# Tuning a minibinder against a DUF503 protein

The starting design is a helical minibinder of 66 residues that rests its first and third helices against a DUF503 domain-containing protein from a Clostridiales bacterium.

Target sequence: MMHLLVVTASLRAPWCTSLKDKRSVVKPLVQKIRQQFNVSANESGHQDSHTMMEITIAGLSFDTASGDSLNEALYGFIQRNTQAEIIAWDAEYR

Starting binder: MEEYRRLQAKFYAAKSPEEALAYLRQAQAALKRLAREGADPEEIERKLIVVKRMIKRVKKKIEAEQ

A model of the two together, with the target as the first chain:
């Protein structure tokens, strides 16, 4: 009945030259995701990289059709709300 | 698993349904290779289900454009 969508997105911000620069990219993006969607979202990898970041997002959906819609909306929202490039994407239902 | 995830990102960035389908078929092949190499079968099956559904949707899109 309820489905748990789990998305792991990897992004690259090649202009970042410090961890502080990267945090200024990833932290507002995570906050925007939380504000726009009823989901949990956190930076989940590449914490020691200046240019790479990984964000994991988890959300409940009523069925796979609405889960697939959420996945598509997350991709588009992230693409529109950061200059960082999406370089990897993983969506699954748990 | 990194290859699979990069191919998924390429699928979303694809500029045509034919290109999207090609990336999805590559992603499916990557999962099948991981299964033969001993990756966790439950994880592989969860991802294969997603990829097969995506392939079906893209094929319908291509057929609708004919």
């Amino acid at each position: 009945m309820m489905h748990l969508l789990v998305v792991t997105a990897s992004l690259r911000a090649p202009w970042c030259t410090s961890l502080k620069d990267k945090r200024s990219v990833v932290k507002p993006l995570v906050q925007k995701i939380r504000q726009q969607f009823n989901v949990s979202a956190n930076e989940s990898g590449h914490q020691d990289s200046h240019t790479m970041m990984e964000i994991t997002i988890a959300g409940l959906s009523f069925d796979t059709a609405s889960g697939d819609s959420l996945n598509e909306a997350l991709y588009g929202f992230i693409q529109r709300n950061t200059q960082a490039e999406i370089i990897a994407w993983d969506a699954e239902y748990r | 698993m990194e290859e699979y995830r990069r191919l998924q990102a390429k699928f979303y960035a694809a500029k045509s349904p034919e290109e999207a389908l090609a990336y999805l078929r590559q992603a499916q092949a990557a999962l099948k290779r991981l299964a033969r190499e001993g990756a966790d079968p439950e994880e592989i099956e969860r991802k294969l289900i997603v990829v097969k559904r995506m392939i079906k949707r893209v094929k319908k899109k291509i057929e609708a454009e004919q």

All structures and changes in binding described here are computed, not measured.

Binder helix 1 lies along the target strand from I87 to D90 and reaches N71 and Y75 on a target helix. Binder helix 3 turns the positive side chains of R46, K47, R53 and R57 toward the target's acidic D68, E72, D90 and E92. Each step mutates the template, meaning the best design so far, and is compared with it.

## Step 1: R5N

Binder R5, in helix 1, forms a salt bridge with target D90 and a backbone hydrogen bond with W89. Would R5N hurt the binder's predicted grip?

Result: Yes, severely. No reliable bound pose emerges. Asparagine is short and neutral, so losing the charge pair with D90 is a likely cause.

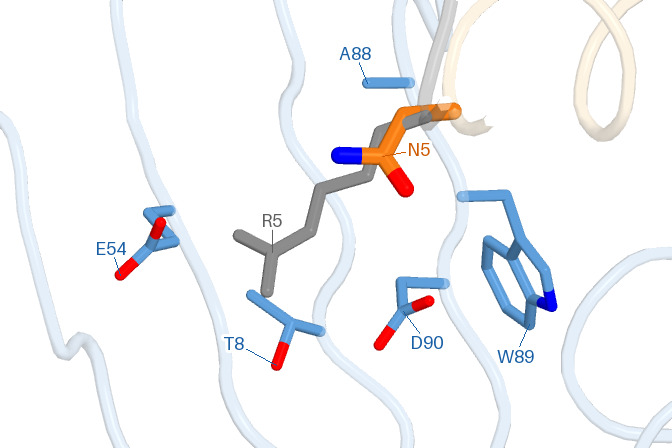
R5N near target W89 and D90, with the old side chain gray, the new one orange and target residues blue. These views use one predicted model apiece and draw its polar contacts as dashes; a bond that most other predictions lack is treated as absent in the text.

## Step 2: R57Q

Binder R57, in helix 3, pairs with target D68 and E72. Would you keep R57Q or drop it?

Result: Drop it; predicted binding suffers greatly, and the binder's placement becomes uncertain. Glutamine can form hydrogen bonds, but this acidic patch appears to need a positive charge.

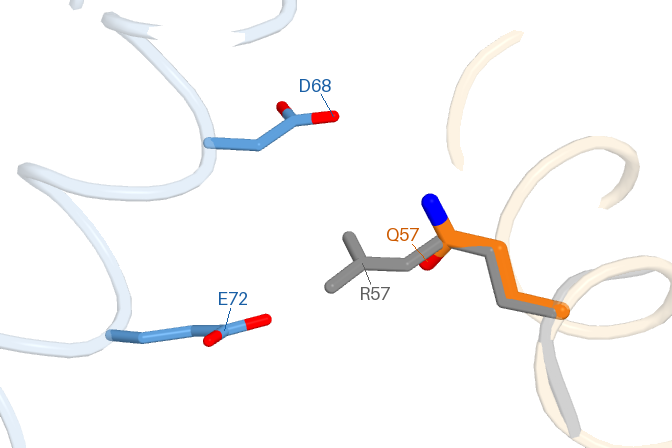
R57Q laid onto the template's pose, with target D68 and E72.

## Step 3: A9Q

Binder A9, in helix 1, sits against target I87 and A88. Does A9Q gain or lose predicted affinity?

Result: It loses a great deal, and the complex cannot be modelled with confidence. Glutamine probably needs more room than the gap between helix and strand offers.

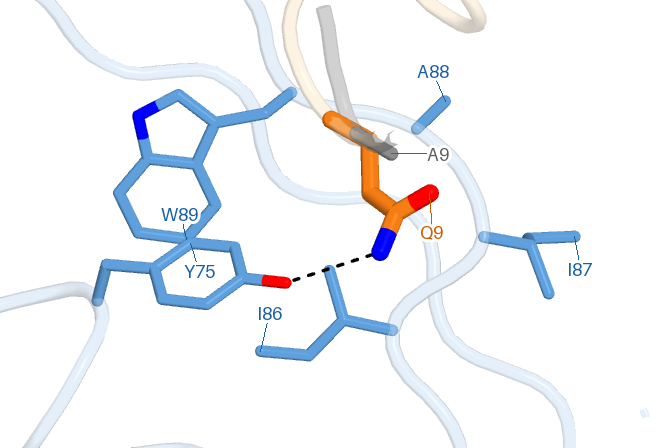
A9Q with target Y75 and I86 through W89.

## Step 4: Y12N

Binder Y12, in helix 1, leans on target Y75 and W89 and hydrogen bonds to N71. What happens to affinity when Y12N is introduced?

Result: Predicted affinity falls sharply, with no dependable docking. Asparagine keeps a polar group but presumably cannot replace a broad ring against these aromatic neighbours.

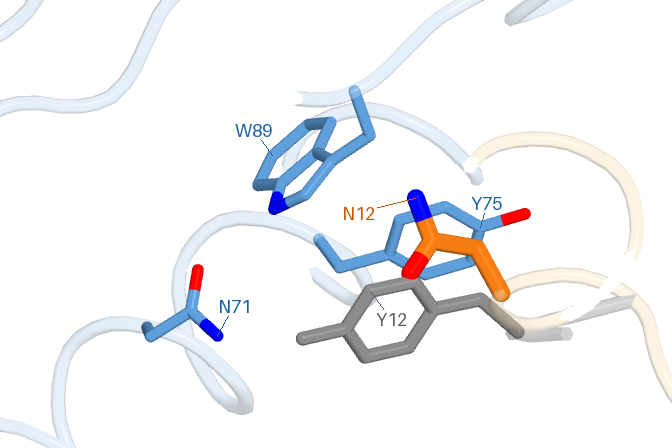
Y12N overlaid on the template's pose, with target N71, Y75 and W89.

## Step 5: Q8M and Y12F

In binder helix 1, Q8 touches target W89, while Y12 meets N71, Y75 and W89. After Q8M and Y12F together, does binding go down?

Result: Yes, predicted binding drops steeply, and the pose is uncertain. Both mutations remove polar groups near W89, but because they arrive together, neither can be singled out as the cause.

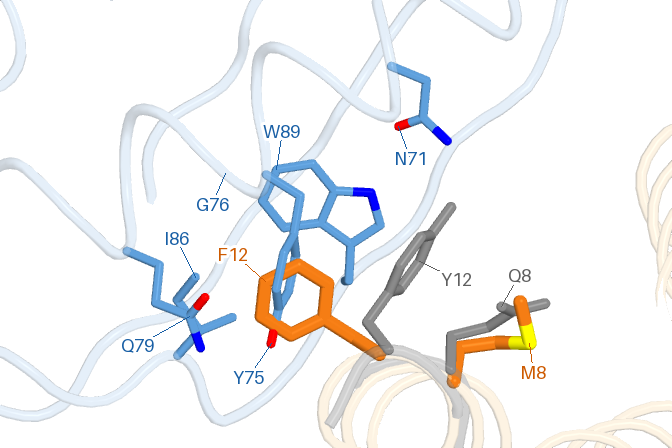
Q8M and Y12F laid onto the template's pose, with target residues including N71, Y75 and W89.

## Step 6: R5Y

Binder R5 lies against target D90 as well as pairing with its charge. Would R5Y weaken the binder's hold?

Result: Yes, the predicted hold is far weaker, with no trustworthy arrangement of the chains. Tyrosine's ring and hydroxyl seem a poor substitute for a positive charge beside aspartate.

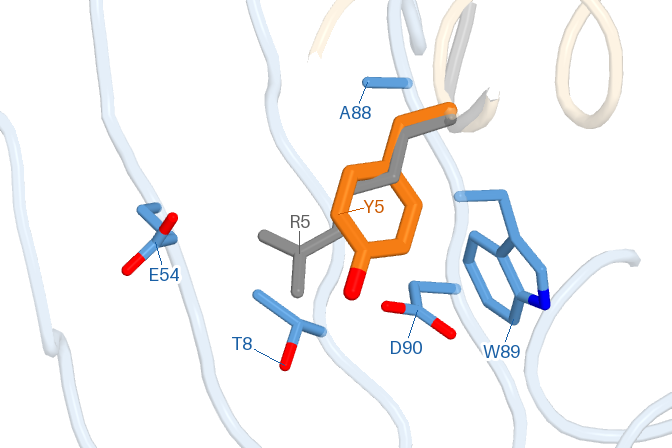
R5Y superimposed on the template's pose, near target A88, W89 and D90.

## Step 7: R5F

R5F puts a wholly nonpolar ring in place of the binder arginine that pairs with target D90. Would you keep it or drop it?

Result: Drop it; computed binding is much worse, and no clear pose is found. As with tyrosine, bulk apparently cannot make up for the salt bridge.

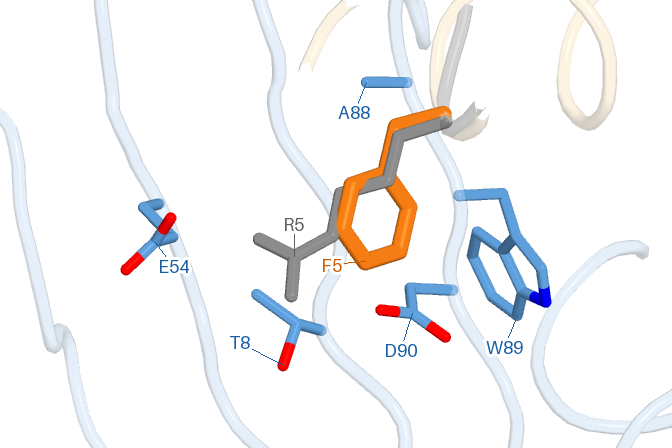
R5F laid onto the template's pose, near target A88, W89 and D90.

## Step 8: K47F

Binder K47, in helix 3, forms salt bridges with target D90 and E92. Does K47F gain or lose affinity?

Result: It loses heavily in the prediction, leaving the binding mode unresolved. Phenylalanine likely deprives these carboxylates of a partner while setting a greasy ring beside them.

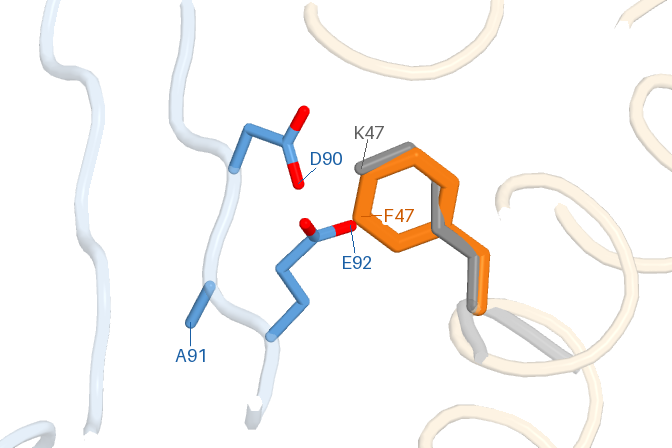
K47F overlaid on the template's pose, with target D90, A91 and E92.

## Step 9: R6E

Binder R6, in helix 1, only grazes target I87 and A88. What happens to affinity with R6E?

Result: Predicted affinity holds about steady. E6 is just as peripheral, which may explain why reversing the charge matters so little. The starting design remains the template.

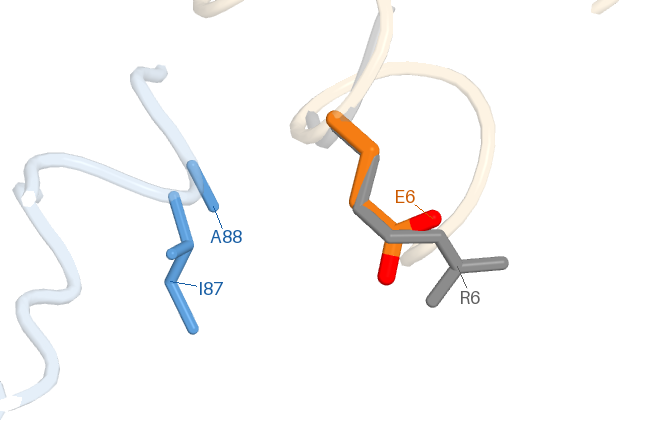
R6E with target I87 and A88.

## Step 10: R57D

R57D reverses the charge of the binder residue that bridges target D68 and E72. Does binding go down?

Result: Yes, predicted binding goes far down, and the binder cannot be placed reliably. Like glutamine, aspartate gives up the salt bridges, and it probably adds repulsion too.

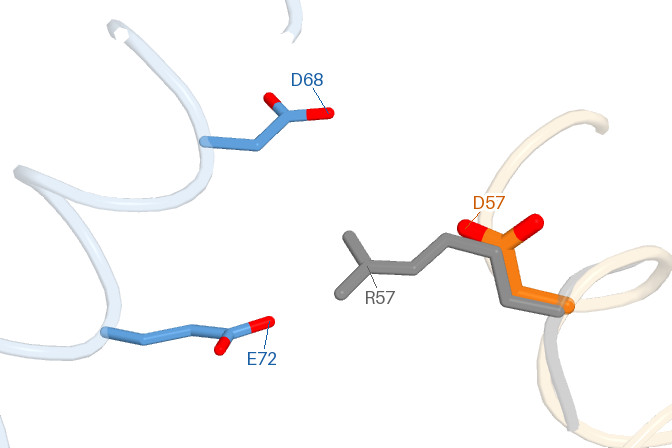
R57D superimposed on the template's pose, with target D68 and E72.

## Step 11: R5E

R5E places an acid where the binder's arginine meets target D90. Would it hurt the binder's grip?

Result: Yes, the expected grip is much weaker, with no convincing pose. Glutamate may repel D90, although the neutral replacements suggest that losing arginine is damaging enough.

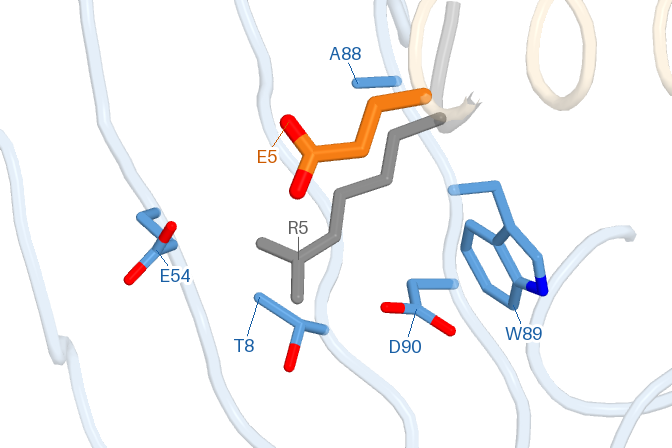
R5E laid onto the template's pose, near target A88, W89 and D90.

## Step 12: Y12V

Y12V trades the binder ring that contacts target N71, Y75 and W89 for a small, branched side chain. Would you keep it or drop it?

Result: Drop it; predicted binding suffers badly, and the docking is in doubt. Valine is hydrophobic but probably too short to cover Y75 and W89.

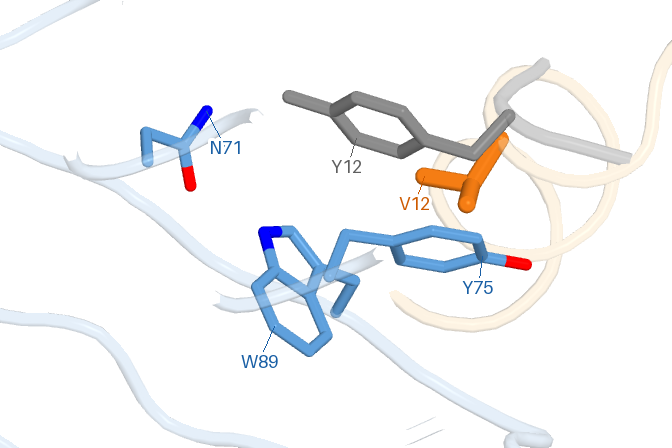
Y12V overlaid on the template's pose, with target N71, Y75 and W89.

## Step 13: Y12F and I49E

Binder Y12 hydrogen bonds to target N71 and rests on Y75 and W89, while I49, in binder helix 3, makes no consistent target contact. Does combining Y12F with I49E gain or lose affinity?

Result: It gains predicted affinity, and both mutations enter the template. F12 gives up the N71 bond and nestles against target E72, Y75 and W89. E49 has no lasting contact, and binder E43 now lies near the like-charged target E92.

The ring therefore seems to matter more than the hydroxyl. Y12F also appears in step 5, with the opposite outcome, so the accompanying mutation matters. Neither mutation here is tested alone, and the contacts do not settle which brings the gain.

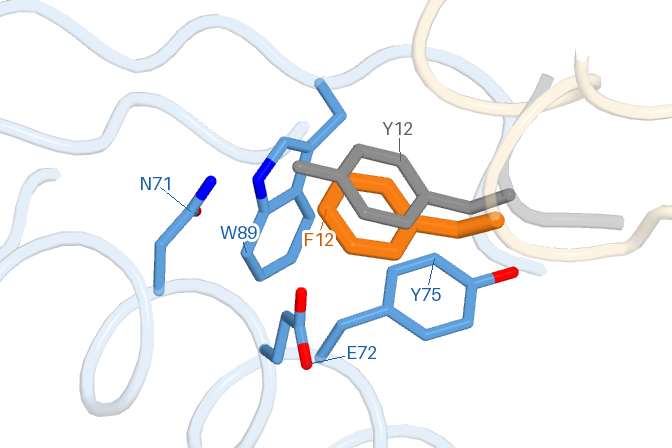
Y12F with target N71, E72, Y75 and W89.

## Step 14: A9R

In the new template, binder A9 still presses its methyl group against target I87 and A88. What happens to affinity when A9R is introduced?

Result: Modelled affinity falls a long way. R9 reaches target I86 as well, and binder Q8 gains a hydrogen bond to the backbone of target A91, but binder R5 loses its packing against W89. The long side chain may be pushing helix 1 out of its close fit.

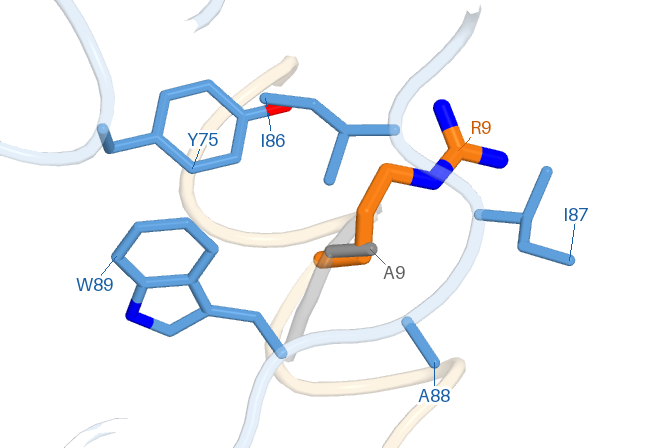
A9R with target Y75 and I86 through W89.

## Step 15: V50L

Binder V50, in helix 3, touches target Y93. After V50L, does binding go down?

Result: No, predicted binding goes up, and V50L joins the template. L50 settles against target A91. Leucine is still nonpolar but reaches farther, so it plausibly fills the space beside the strand better.

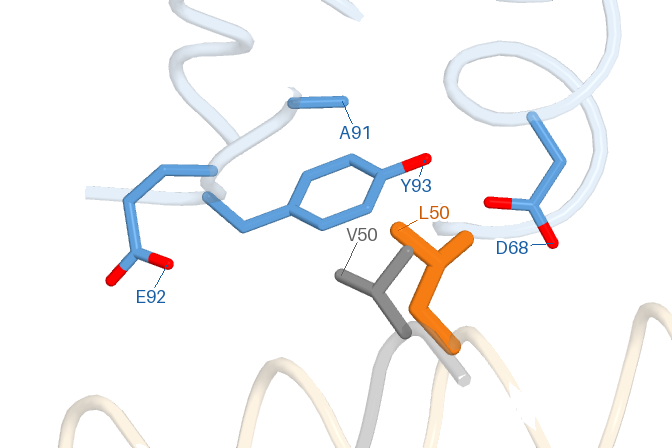
V50L with target D68, A91, E92 and Y93.

## Step 16: E43R

Binder E43, in helix 3, sits close to target D90 and E92, which share its negative charge. Would E43R hurt the binder's grip?

Result: No, it improves the predicted grip and is carried into the template. R43 lies against target E92 and forms a salt bridge with it, and binder K47 now packs against E92 too. Turning repulsion into attraction likely outweighs the nearness of the target's positive R94.

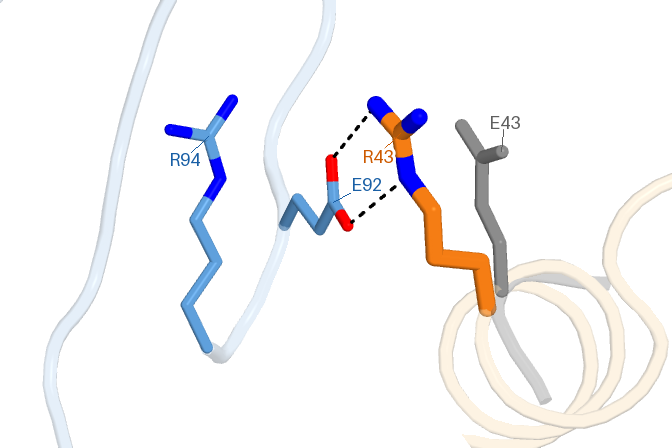
E43R with target E92 and R94.

## Step 17: A13V

Binder A13, in helix 1, makes only glancing contact with target Y75. Would you keep A13V or drop it?

Result: Drop it; predicted binding suffers. V13 rests on Y75, and the backbone of binder A9 gains a hydrogen bond to that tyrosine, but binder K47 loses its packing against target E92. The extra bulk may shift the binder, trading a local gain for a poorer fit elsewhere.

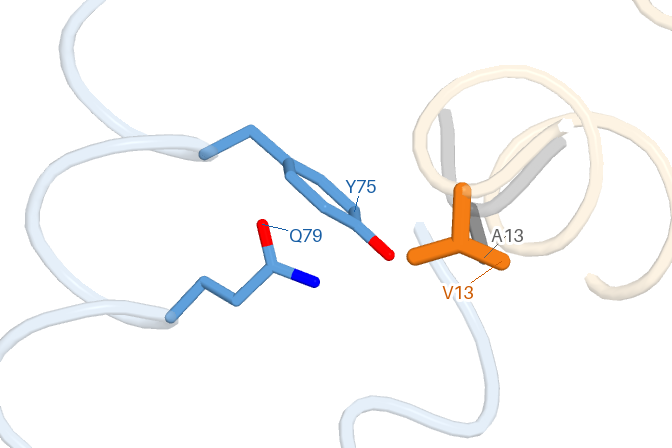
A13V with target Y75 and Q79.

## Step 18: Q8E

Binder Q8, in helix 1, lies against target W89. Does Q8E gain or lose affinity?

Result: It loses predicted affinity by a wide margin. E8 still touches W89 but brings a negative charge close to target D90. Binder R43 gains a salt bridge with D90, and binder K47 a hydrogen bond to the backbone of A91, while packing is lost between binder A9 and target I87 and between K47 and target E92. Since the side chain hardly changes size, repulsion is the likeliest cause.

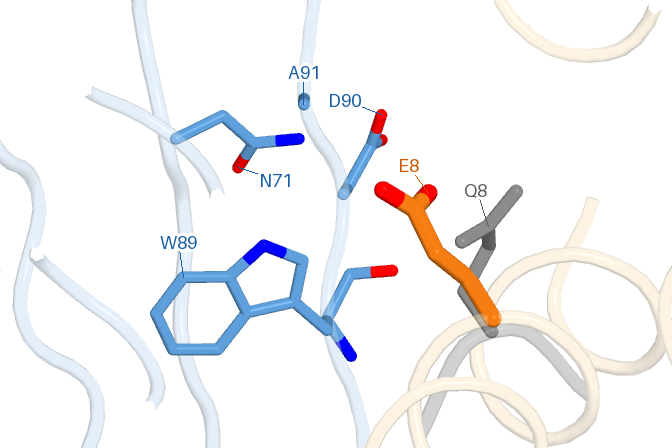
Q8E with target N71, W89, D90 and A91.

## Step 19: A9I

A9I puts a larger hydrophobic side chain where the binder's alanine meets target I87 and A88. What happens to affinity?

Result: Computed affinity falls sharply, and the template is unchanged. I9 keeps those contacts and adds target Y75, I86 and W89, yet touching more does not mean fitting better. Polar, charged and nonpolar replacements all fare badly here, which points to size as the problem.

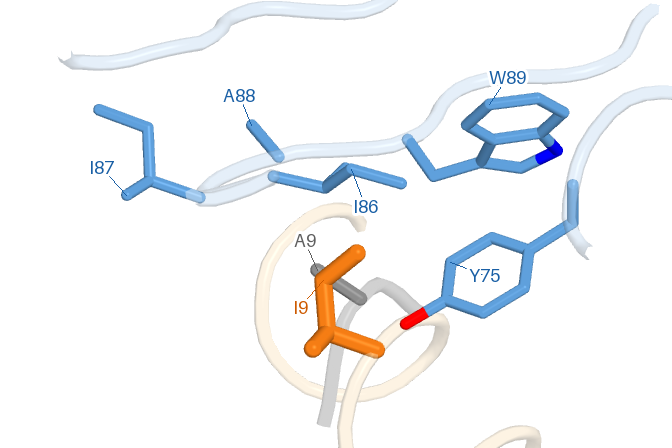
A9I with target Y75 and I86 through W89.

## The final design

The best design is the template from step 16, carrying Y12F, E43R, I49E and V50L. Its predicted binding is far better than that of the starting design, and its interface is modelled with confidence.

Final binder: MEEYRRLQAKFFAAKSPEEALAYLRQAQAALKRLAREGADPERIERKLELVKRMIKRVKKKIEAEQ

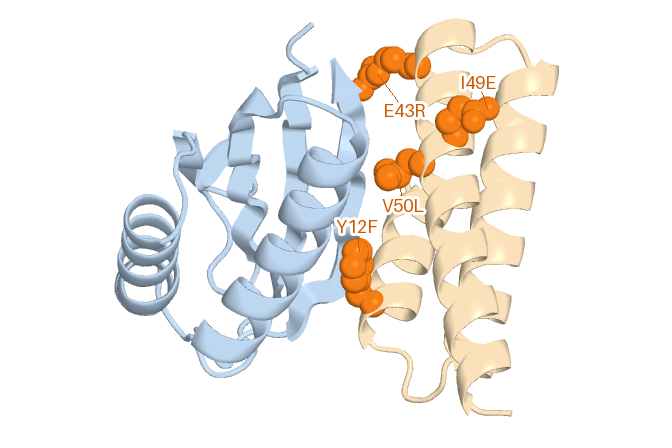
The whole final complex, with the target pale blue, the binder pale orange and the side chains changed from the start as orange spheres.

## What does this target want from a binder?

The predictions favor long, positive side chains facing the target's acids. Binder R5 pairs with target D90, K47 with D90 and E92, and R43 and R46 with E92. Along the target helix, binder R53 meets D68 and R57 meets E72.

They also favor nonpolar side chains of well-matched size. Binder position 12 suits an aromatic ring against target Y75 and W89, and position 50 suits leucine against A91 and Y93. Alanine is preferred at binder positions 9 and 13, and neutral glutamine at position 8, beside target W89. Binder position 6 tolerates a charge reversal, while the separate contribution of E49 remains unknown.

The changes to avoid in the binder, according to these predictions, are removing the positive charge at 5, 47 or 57, placing an acid at 8 or 43, losing the ring at 12, and adding bulk at 13 or especially at 9.